# Tuning an antibody Fv against ATP phosphoribosyltransferase

Target, ATP phosphoribosyltransferase from Serpula lacrymans var. lacrymans: MAEDNCSLASDPESRFKLIFLTPKSSTQDILQYLLKKFPRELGSISPQKHSAFITSGMDQYTPGPEANPTIGAPGVEERVDENKVEMVVNGGVEVLRRAVNELKLVHPYEEVGYEVYRLECTS

Starting antibody Fv: VH: QVQLQESGPGLVKPSETLSLTCTVSGGSISNEDWSWVRQPPGKGLEWIGYIEYNGKTYYNPSLKSRLTISVDMSKSQFSLTLSSATAADTAVYYCARNKGLKYFGSLEYWGQGTLVTVSS VL: DIVMTQSPLSLPVTPGEPASISCRSSQSLLNEYGLLLLAWYLQKPGQSPQLLIYLNDLQHSGVPDRFSGSGSGTDFTLKISRVEAEDVGVYYCMQTFQLPPTFGQGTRLEIK

Computed backbone of the complex, before any changes:
């Protein structure tokens, strides 16, 4: 038998933590969409299924001097209530790529704040 | 919980400007998309236009030449003006918040509506 | 403009029985990413419209499970598995594929 090998990024058993920011009003809509597209791959943590961890917070930023906001103003600090959503992605890097693409597709912002971490195998 | 309330004159004379304001409470007006829809008495729904979180506007081409939608963030309000009103503009006007997905979105929260009559 | 055609225009239903409302678009509502850009609303008597279904088959928050949407391309169906008295009103489909978004003419559901 081949030895167990559980840490390669191309391995279909590789797991990732996907973390993204969203307006609070979009959180459940994005989750509903992603979980429908990836019902077994996203948010599944045995014995729980379709789990996400949601943290309420405030995104603080200052639009640059070249920004042209109709809402807000260049150079003025903005504070926007957002959620940070954390989900496990199972099924390797190909599933991760598809999930990130779907997130970008439906997310209300043109530039989506997200991060991905590879999860270590500890068993 | 987000609440939307339309306000403005219920009677507008022909050729004058129809002006309405939607006041948003129980939530932020920032980073959301906001729409106007109307319904002539006893008839169906007509989409008027919307303003995106970044300030870009999209208008029904049938109304575009007379239509302005804007946001006043300091008052938590967005507004509709429709110049050169005619009897065909008589309707119940609704403001709404778009669902927070990227497309000309479904309208998830609606105001109660306000009737505007265009008549001499 | 995309024309949305609903049928039937009037739908009397006995409480407890299923109901089905059809909506047909004059062109496909399937975008290049595989999304069907169609929504369903209910306008109860004397009220503003309320969202039931978005993106063809996703339930809006708080909508009872008895409401479901399905469809492909140009043909869409809203189903109510068991009609209740509170379901009375006018149902509208709306496309969001192309500017301007347009609504169907409405289907009046009533208890017989």
């Amino acid at each position: 038998m081949a030895e167990d090998n559980c840490s390669l990024a191309s391995d279909p058993e590789s797991r990732f933590k996907l973390i993204f920011l969203t307006p609070k009003s979009s959180t459940q809509d994005i989750l509903q969409y992603l979980l429908k597209k990836f019902p077994r791959e996203l948010g599944s943590i045995s014995p729980q299924k379709h789990s996400a961890f949601i943290t309420s917070g405030m995104d603080q930023y200052t639009p640059g001097p070249e920004a042209n906001p109709t809402i807000g103003a260049p150079g003025v600090e903005e504070r926007v209530d957002e959620n940070k959503v954390e989900m496990v992605v199972n099924g390797g890097v190909e599933v991760l790529r598809r999930a990130v693409n779907e997130l970008k597709l439906v997310h209300p912002y043109e530039e989506v704040g997200y991060e991905v971490y590879r999860l270590e195998c500890t068993s | 919980q987000v609440q939307l309330q339309e306000s403005g004159p219920g009677l507008v004379k022909p050729s004058e400007t129809l002006s309405l304001t939607c006041t948003v409470s129980g939530g932020s007006i920032s980073n959301e998309d906001w729409s106007w829809v109307r319904q002539p008495p006893g008839k169906g729904l007509e989409w008027i236009g919307y303003i995106e979180y970044n300030g870009k506007t999209y208008y029904n081409p049938s109304l575009k030449s007379r239509l302005t939608i804007s946001v006043d963030m300091s008052k938590s309000q967005f507004s509709l003006t429709l110049s050169s009103a005619t009897a065909a503009d008589t309707a119940v006007y609704y403001c709404a918040r778009n669902k927070g997905l990227k497309y000309f979105g479904s309208l998830e929260y609606w105001g109660q509506g306000t009737l505007v009559t265009v008549s001499s | 403009d995309i024309v949305m055609t609903q049928s039937p225009l009037s739908l009397p239903v006995t409480p407890g029985e299923p109901a089905s409302i059809s909506c047909r678009s004059s062109q496909s509502l399937l975008n290049e990413y595989g999304l069907l850009l169609l929504a369903w609303y209910l306008q109860k008597p004397g009220q503003s419209p309320q969202l039931l279904i978005y993106l063809n088959d996703l339930q809006h928050s708080g909508v009872p499970d008895r409401f479901s949407g399905s469809g492909s391309g140009t043909d869409f169906t809203l189903k109510i598995s068991r009609v209740e008295a509170e379901d009375v009103g006018v149902y509208y489909c709306m496309q969001t594929f192309q500017l301007p978004p347009t609504f169907g003419q409405g289907t009046r559901l009533e208890i017989k």

The site comprised a target helix bearing Ser25, Asp29, Gln32, Tyr33 and Lys36, the stretch from Lys104 to Glu110, and a loop around Thr70. Antibody residues are labelled heavy or light and numbered sequentially along each chain. All structures and binding effects here were computed, not measured in a laboratory. Each step was made from, and compared with, the best design so far, called the reference.

## CDR-H2 and the target's loops

Step 1. With heavy Glu32Ser, Asn54Leu, Gly55Thr and Tyr103Leu, predicted binding held about steady. Heavy Ser32 still hydrogen-bonded to target Ser25, and heavy Leu103 still lay against target Leu105, so smaller side chains could apparently do both jobs. Heavy 54 and 55 lost their faint touch on target Thr70. Contacts with target Tyr109 and Ile71 disappeared while others formed along the helix. The starting design remained the reference.

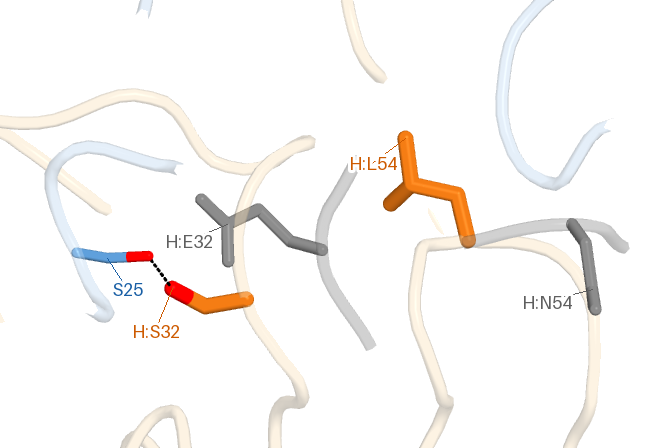
Heavy Glu32Ser and Asn54Leu with target Ser25; close-ups show old side chains in gray, new ones in orange and target residues in blue. In every panel, a dashed line is a polar contact in that particular model; only those that persist from model to model count as bonds in the text.

Step 2. Swapping in heavy Tyr53Gly with light Leu55Tyr and Asp57Gly left a far weaker predicted binder. Heavy Tyr53 had rested on target Tyr109, light Asp57 had formed a salt bridge with target Lys36, and light Leu55 had grazed target Tyr33. The variant could not be placed reliably and was dropped. Glycine can supply neither a ring nor a charge, which may explain the loss.

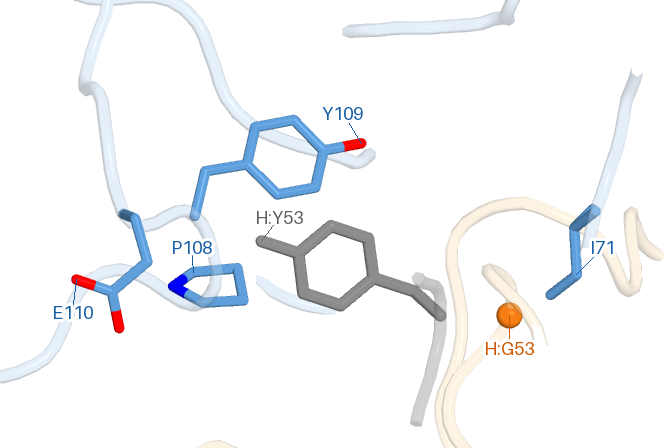
Heavy Tyr53Gly, overlaid on the earlier design's pose, with target Ile71, Pro108, Tyr109 and Glu110.

Step 3. Our model estimated that heavy Tyr53Arg and Asn54His with light Tyr33Asn greatly boosted binding. Heavy 53 shifted from target Tyr109 to Thr70, and heavy His54 packed against that threonine, which the asparagine had only brushed. Light Asn33 preserved the contact with target Leu105, and heavy Asn31 replaced heavy Met73 against target Ile71. A closer fit to the Thr70 loop plausibly helped, though no substitution was tested alone. This became the reference.

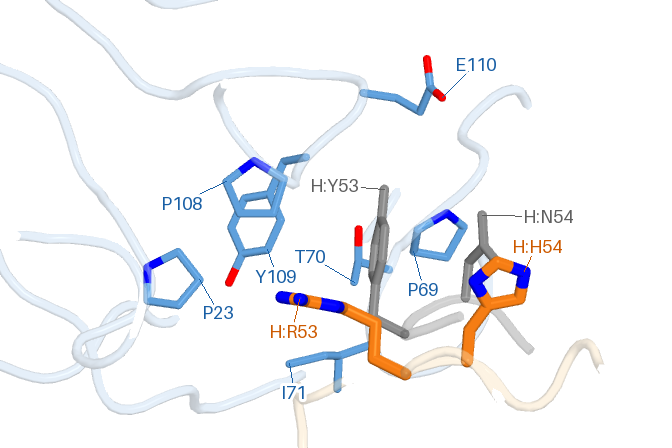
Heavy Tyr53Arg and Asn54His with target Pro69, Thr70, Ile71 and Tyr109.

Step 4. For heavy Asn31Ser, Arg53Tyr and Leu101Ile with light Leu58Ile, the computed verdict was a badly impaired binder. Heavy Asn31 and Arg53 had held the Thr70 loop. Heavy Leu101 had nestled among target Asp29, Ile30 and Val106, and light Leu58 among target Gln32, Tyr33 and Lys36. Isoleucine branches nearer the backbone than leucine and might have fitted poorly, but without a dependable pose the cause stayed open. The reference stood.

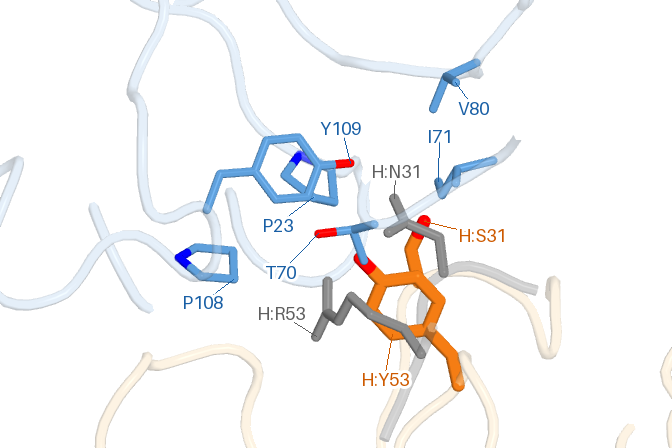
Heavy Asn31Ser and Arg53Tyr with target Thr70, Ile71, Pro108 and Tyr109.

## CDR-H3 and the neighboring light loops

Step 5. Introduced together, heavy Gly100Leu and Leu107Pro were a predicted improvement for binding. Heavy Gly100 had offered only a backbone hydrogen bond to target Ser26. Leucine retained it and added packing against target Pro23 and Pro108, whose nonpolar rings suit a hydrophobic partner. Heavy 107 had no persistent target contact before or after, although proline may have stiffened the loop. Both substitutions were carried forward.

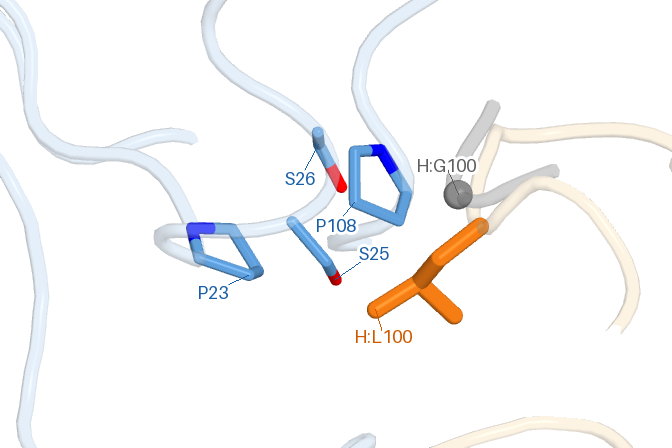
Heavy Gly100Leu with target Pro23, Ser25, Ser26 and Pro108.

Step 6. Predicted affinity after heavy Leu100Met with light Asn33Asp, Leu55Pro and Leu58Tyr was sharply reduced. No trustworthy complex emerged. The substitutions replaced the leucine against the target's prolines, put a charge where light Asn33 had met hydrophobic target Leu105, and altered CDR-L2 beside the helix. Proline could have distorted that loop, and tyrosine could have crowded it. None was kept.

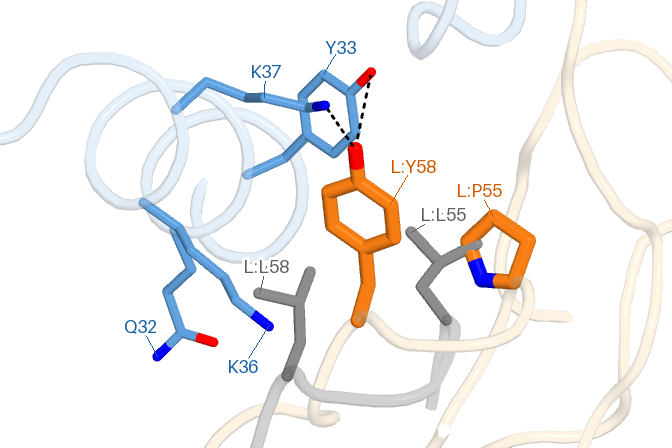
Light Leu58Tyr and Leu55Pro with target Gln32, Tyr33, Lys36 and Lys37.

Step 7. With heavy Arg53Asn and Lys102Phe plus light Leu35Tyr, modelled binding weakened severely. Heavy Lys102 had run along target Leu105, Val106 and His107, pairing backbones with Val106 and hydrogen-bonding to the backbone of Tyr109. A phenylalanine side chain cannot donate such a bond. However, the residues against target Thr70 and Tyr33 changed too, and the pose was too uncertain to separate these effects. The reference was retained.

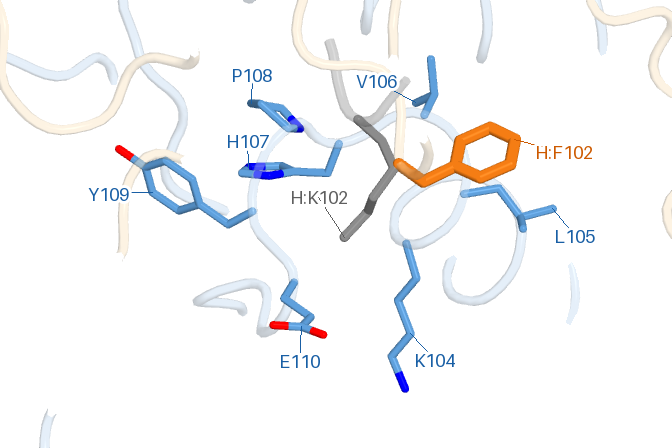
Heavy Lys102Phe with the target stretch from Lys104 to Glu110.

## The helix face from Asp29 to Lys36

Step 8. Swapping in heavy Asn31Gly and Lys99Ile left a binder predicted to be about equally good. Heavy 31 let go of target Ile71. Heavy Ile99 still packed against target Asp29 but could not reproduce lysine's salt bridge, and the bridge from light Asp57 to target Lys36 also vanished. Heavy Tyr103 and light Leu35 gained contact with target Leu105, perhaps compensating. Exposed salt bridges often contribute little, since water competes for both charges. The reference did not change.

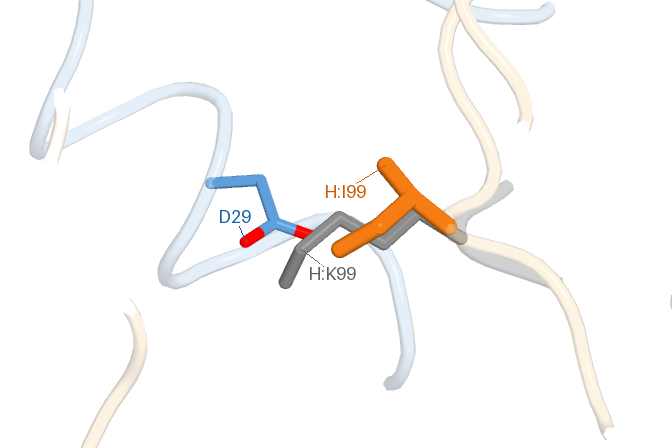
Heavy Lys99Ile with target Asp29.

Step 9. Our model estimated that heavy Asn31Gly and Leu100Gln with light Asn33Ile and Leu58Val greatly diminished binding. The variant found no convincing placement and was set aside. Heavy Gly31 had been tolerated in step 8, which directed suspicion elsewhere. Glutamine put a polar amide where leucine had covered target Pro23 and Pro108, a plausible cost, but the light-chain contacts with target Leu105 and the helix were also at stake.

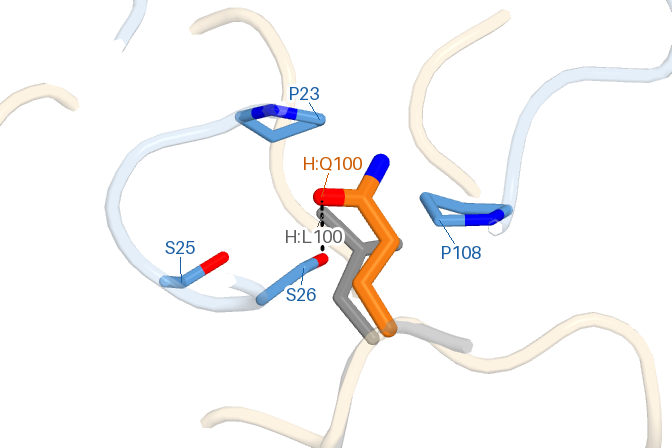
Heavy Leu100Gln with target Pro23, Ser25, Ser26 and Pro108.

Step 10. Heavy Lys99Arg with light Asn33Tyr and Leu58Ser drew the computed verdict of a much poorer binder. Arginine preserved the positive charge that had faced target Asp29, and tyrosine restored the starting residue beside target Leu105. Small, polar serine could hardly cover target Gln32, Tyr33 and Lys36 as light Leu58 had. That explanation remained tentative, as no reliable structure resulted. The reference stayed in place.

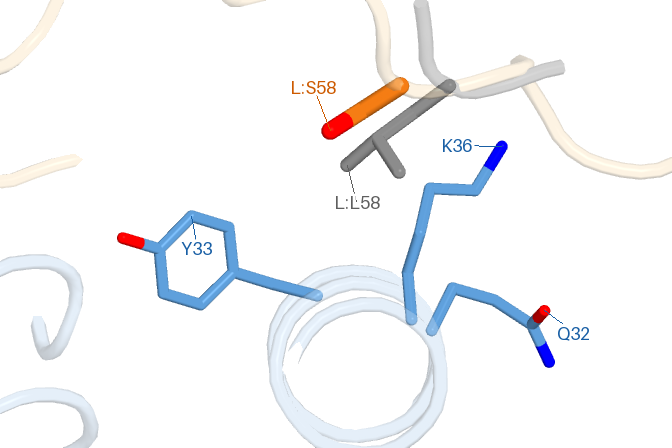
Light Leu58Ser with target Gln32, Tyr33 and Lys36.

## The CDR-H2 and CDR-L2 flanks

Step 11. Introduced into the reference, heavy Arg53Ala and Arg97Pro were a major predicted setback, and neither was adopted. Alanine removed most of the side chain that had leaned on target Thr70. Heavy Arg97 had scarcely reached target Ser25, but it sat at the base of CDR-H3, where proline might have bent the whole loop. The model could not settle on a binding arrangement.

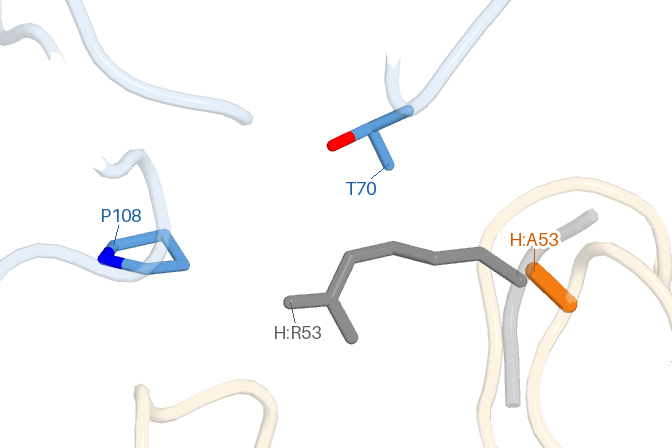
Heavy Arg53Ala with target Thr70 and Pro108.

Step 12. Expected affinity after heavy Arg53Ser and light Asp57Gln was reduced. Heavy Ser53 made no lasting target contact, apparently being too short to reach Thr70. Light Gln57 still lay against target Lys36 but lacked aspartate's salt bridge and backbone hydrogen bond. Since that bridge had lapsed without evident cost in step 8, shortening heavy 53 seemed the likelier cause. The variant was discarded.

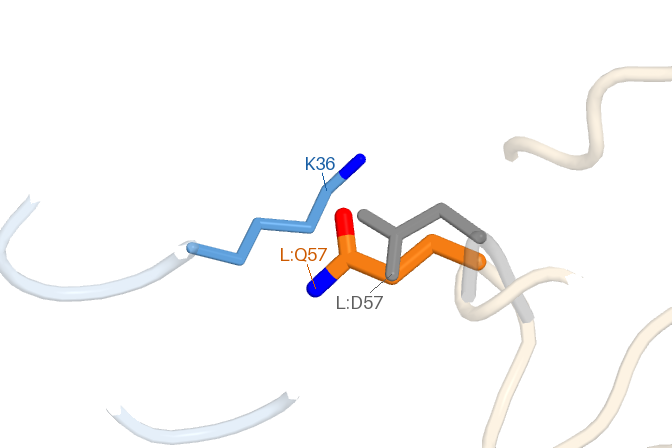
Light Asp57Gln with target Lys36.

Step 13. With light Leu35Tyr and Leu58Tyr, predicted binding fell steeply. Yet light Tyr35 kept its packing on target Tyr33, added a hydrogen bond to it and reached target Leu105, while light Tyr58 touched the same helix residues as leucine had. Nearby, light Asp57 stopped packing against target Lys36, and light Tyr54 shifted from target Asp29 to Gln32. These contacts did not explain so large a drop, though the bulky rings may have strained the fit. Both leucines stayed.

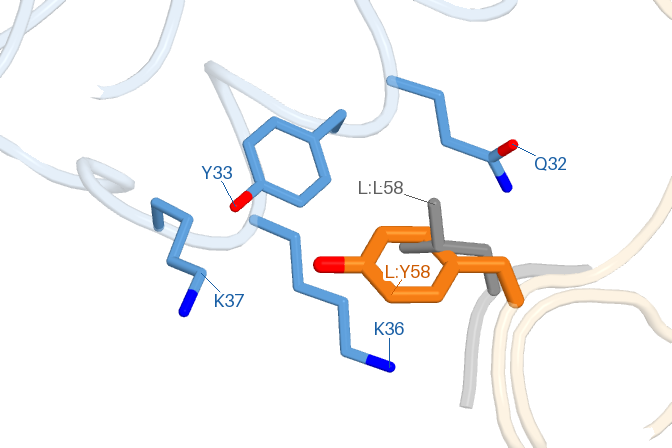
Light Leu58Tyr with target Gln32, Tyr33, Lys36 and Lys37.

Step 14. Swapping in heavy Arg53Tyr and light Gln59Arg gave a roughly equivalent predicted binder. Heavy Tyr53 exchanged target Thr70 for packing on Tyr109 and a hydrogen bond to the Pro108 backbone, suggesting that either large side chain could find a partner here. Light 59 bonded to target Gln32 through its backbone, so arginine served as glutamine had. The reference was unchanged.

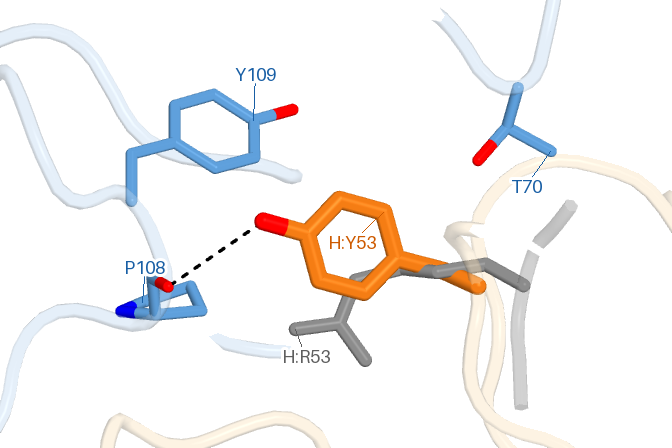
Heavy Arg53Tyr with target Thr70, Pro108 and Tyr109.

Step 15. Our model estimated that heavy Lys99Ile and Glu108Gln with light Leu58Val and Gln59Arg boosted binding. Heavy Glu108 had held a negative charge near target Asp29, whereas neutral glutamine hydrogen-bonded to it. Heavy Ile99 packed there without a salt bridge. Light Val58 preserved leucine's helix contacts, and light Arg59 only skimmed target Gln32. Because heavy Ile99 and light Arg59 had appeared in neutral steps, relief of charge repulsion was an attractive explanation, though never isolated. All were kept.

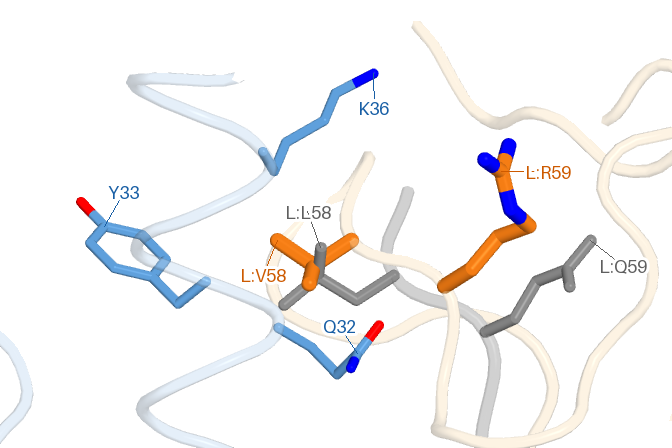
Light Leu58Val and Gln59Arg with target Gln32, Tyr33 and Lys36.

## What the target wants from a binder

The best design combined steps 3, 5 and 15. It was predicted to bind far better than the start, with a confidently modelled interface.

Final sequence: VH: QVQLQESGPGLVKPSETLSLTCTVSGGSISNEDWSWVRQPPGKGLEWIGYIERHGKTYYNPSLKSRLTISVDMSKSQFSLTLSSATAADTAVYYCARNILLKYFGSPQYWGQGTLVTVSS VL: DIVMTQSPLSLPVTPGEPASISCRSSQSLLNENGLLLLAWYLQKPGQSPQLLIYLNDVRHSGVPDRFSGSGSGTDFTLKISRVEAEDVGVYYCMQTFQLPPTFGQGTRLEIK

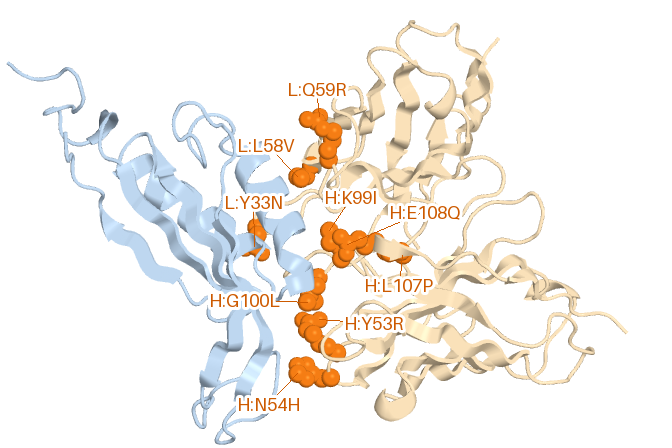
The whole final complex, with the target pale blue, the binder pale orange and side chains differing from the start as orange spheres.

The predictions favored a CDR-H3 core with hydrophobic leucine at heavy 100 against target Pro23 and Pro108, and heavy Leu101 and Lys102 along target Val106. Beside target Asp29, they favored a neutral hydrogen-bond donor at heavy 108, with no need for a positive charge at heavy 99. On one flank, they favored a large residue at heavy 53, arginine or tyrosine, with heavy His54 against target Thr70. On the other, they favored light Asn33 beside target Leu105 and modest aliphatic side chains along the helix: leucine at light 35, and leucine or valine at light 58.

The features to avoid, all inferred from combined substitutions, were short side chains at heavy 53, a polar residue at heavy 100, tyrosines at light 35 and 58, proline at heavy 97 or light 55, and a negative charge facing target Asp29.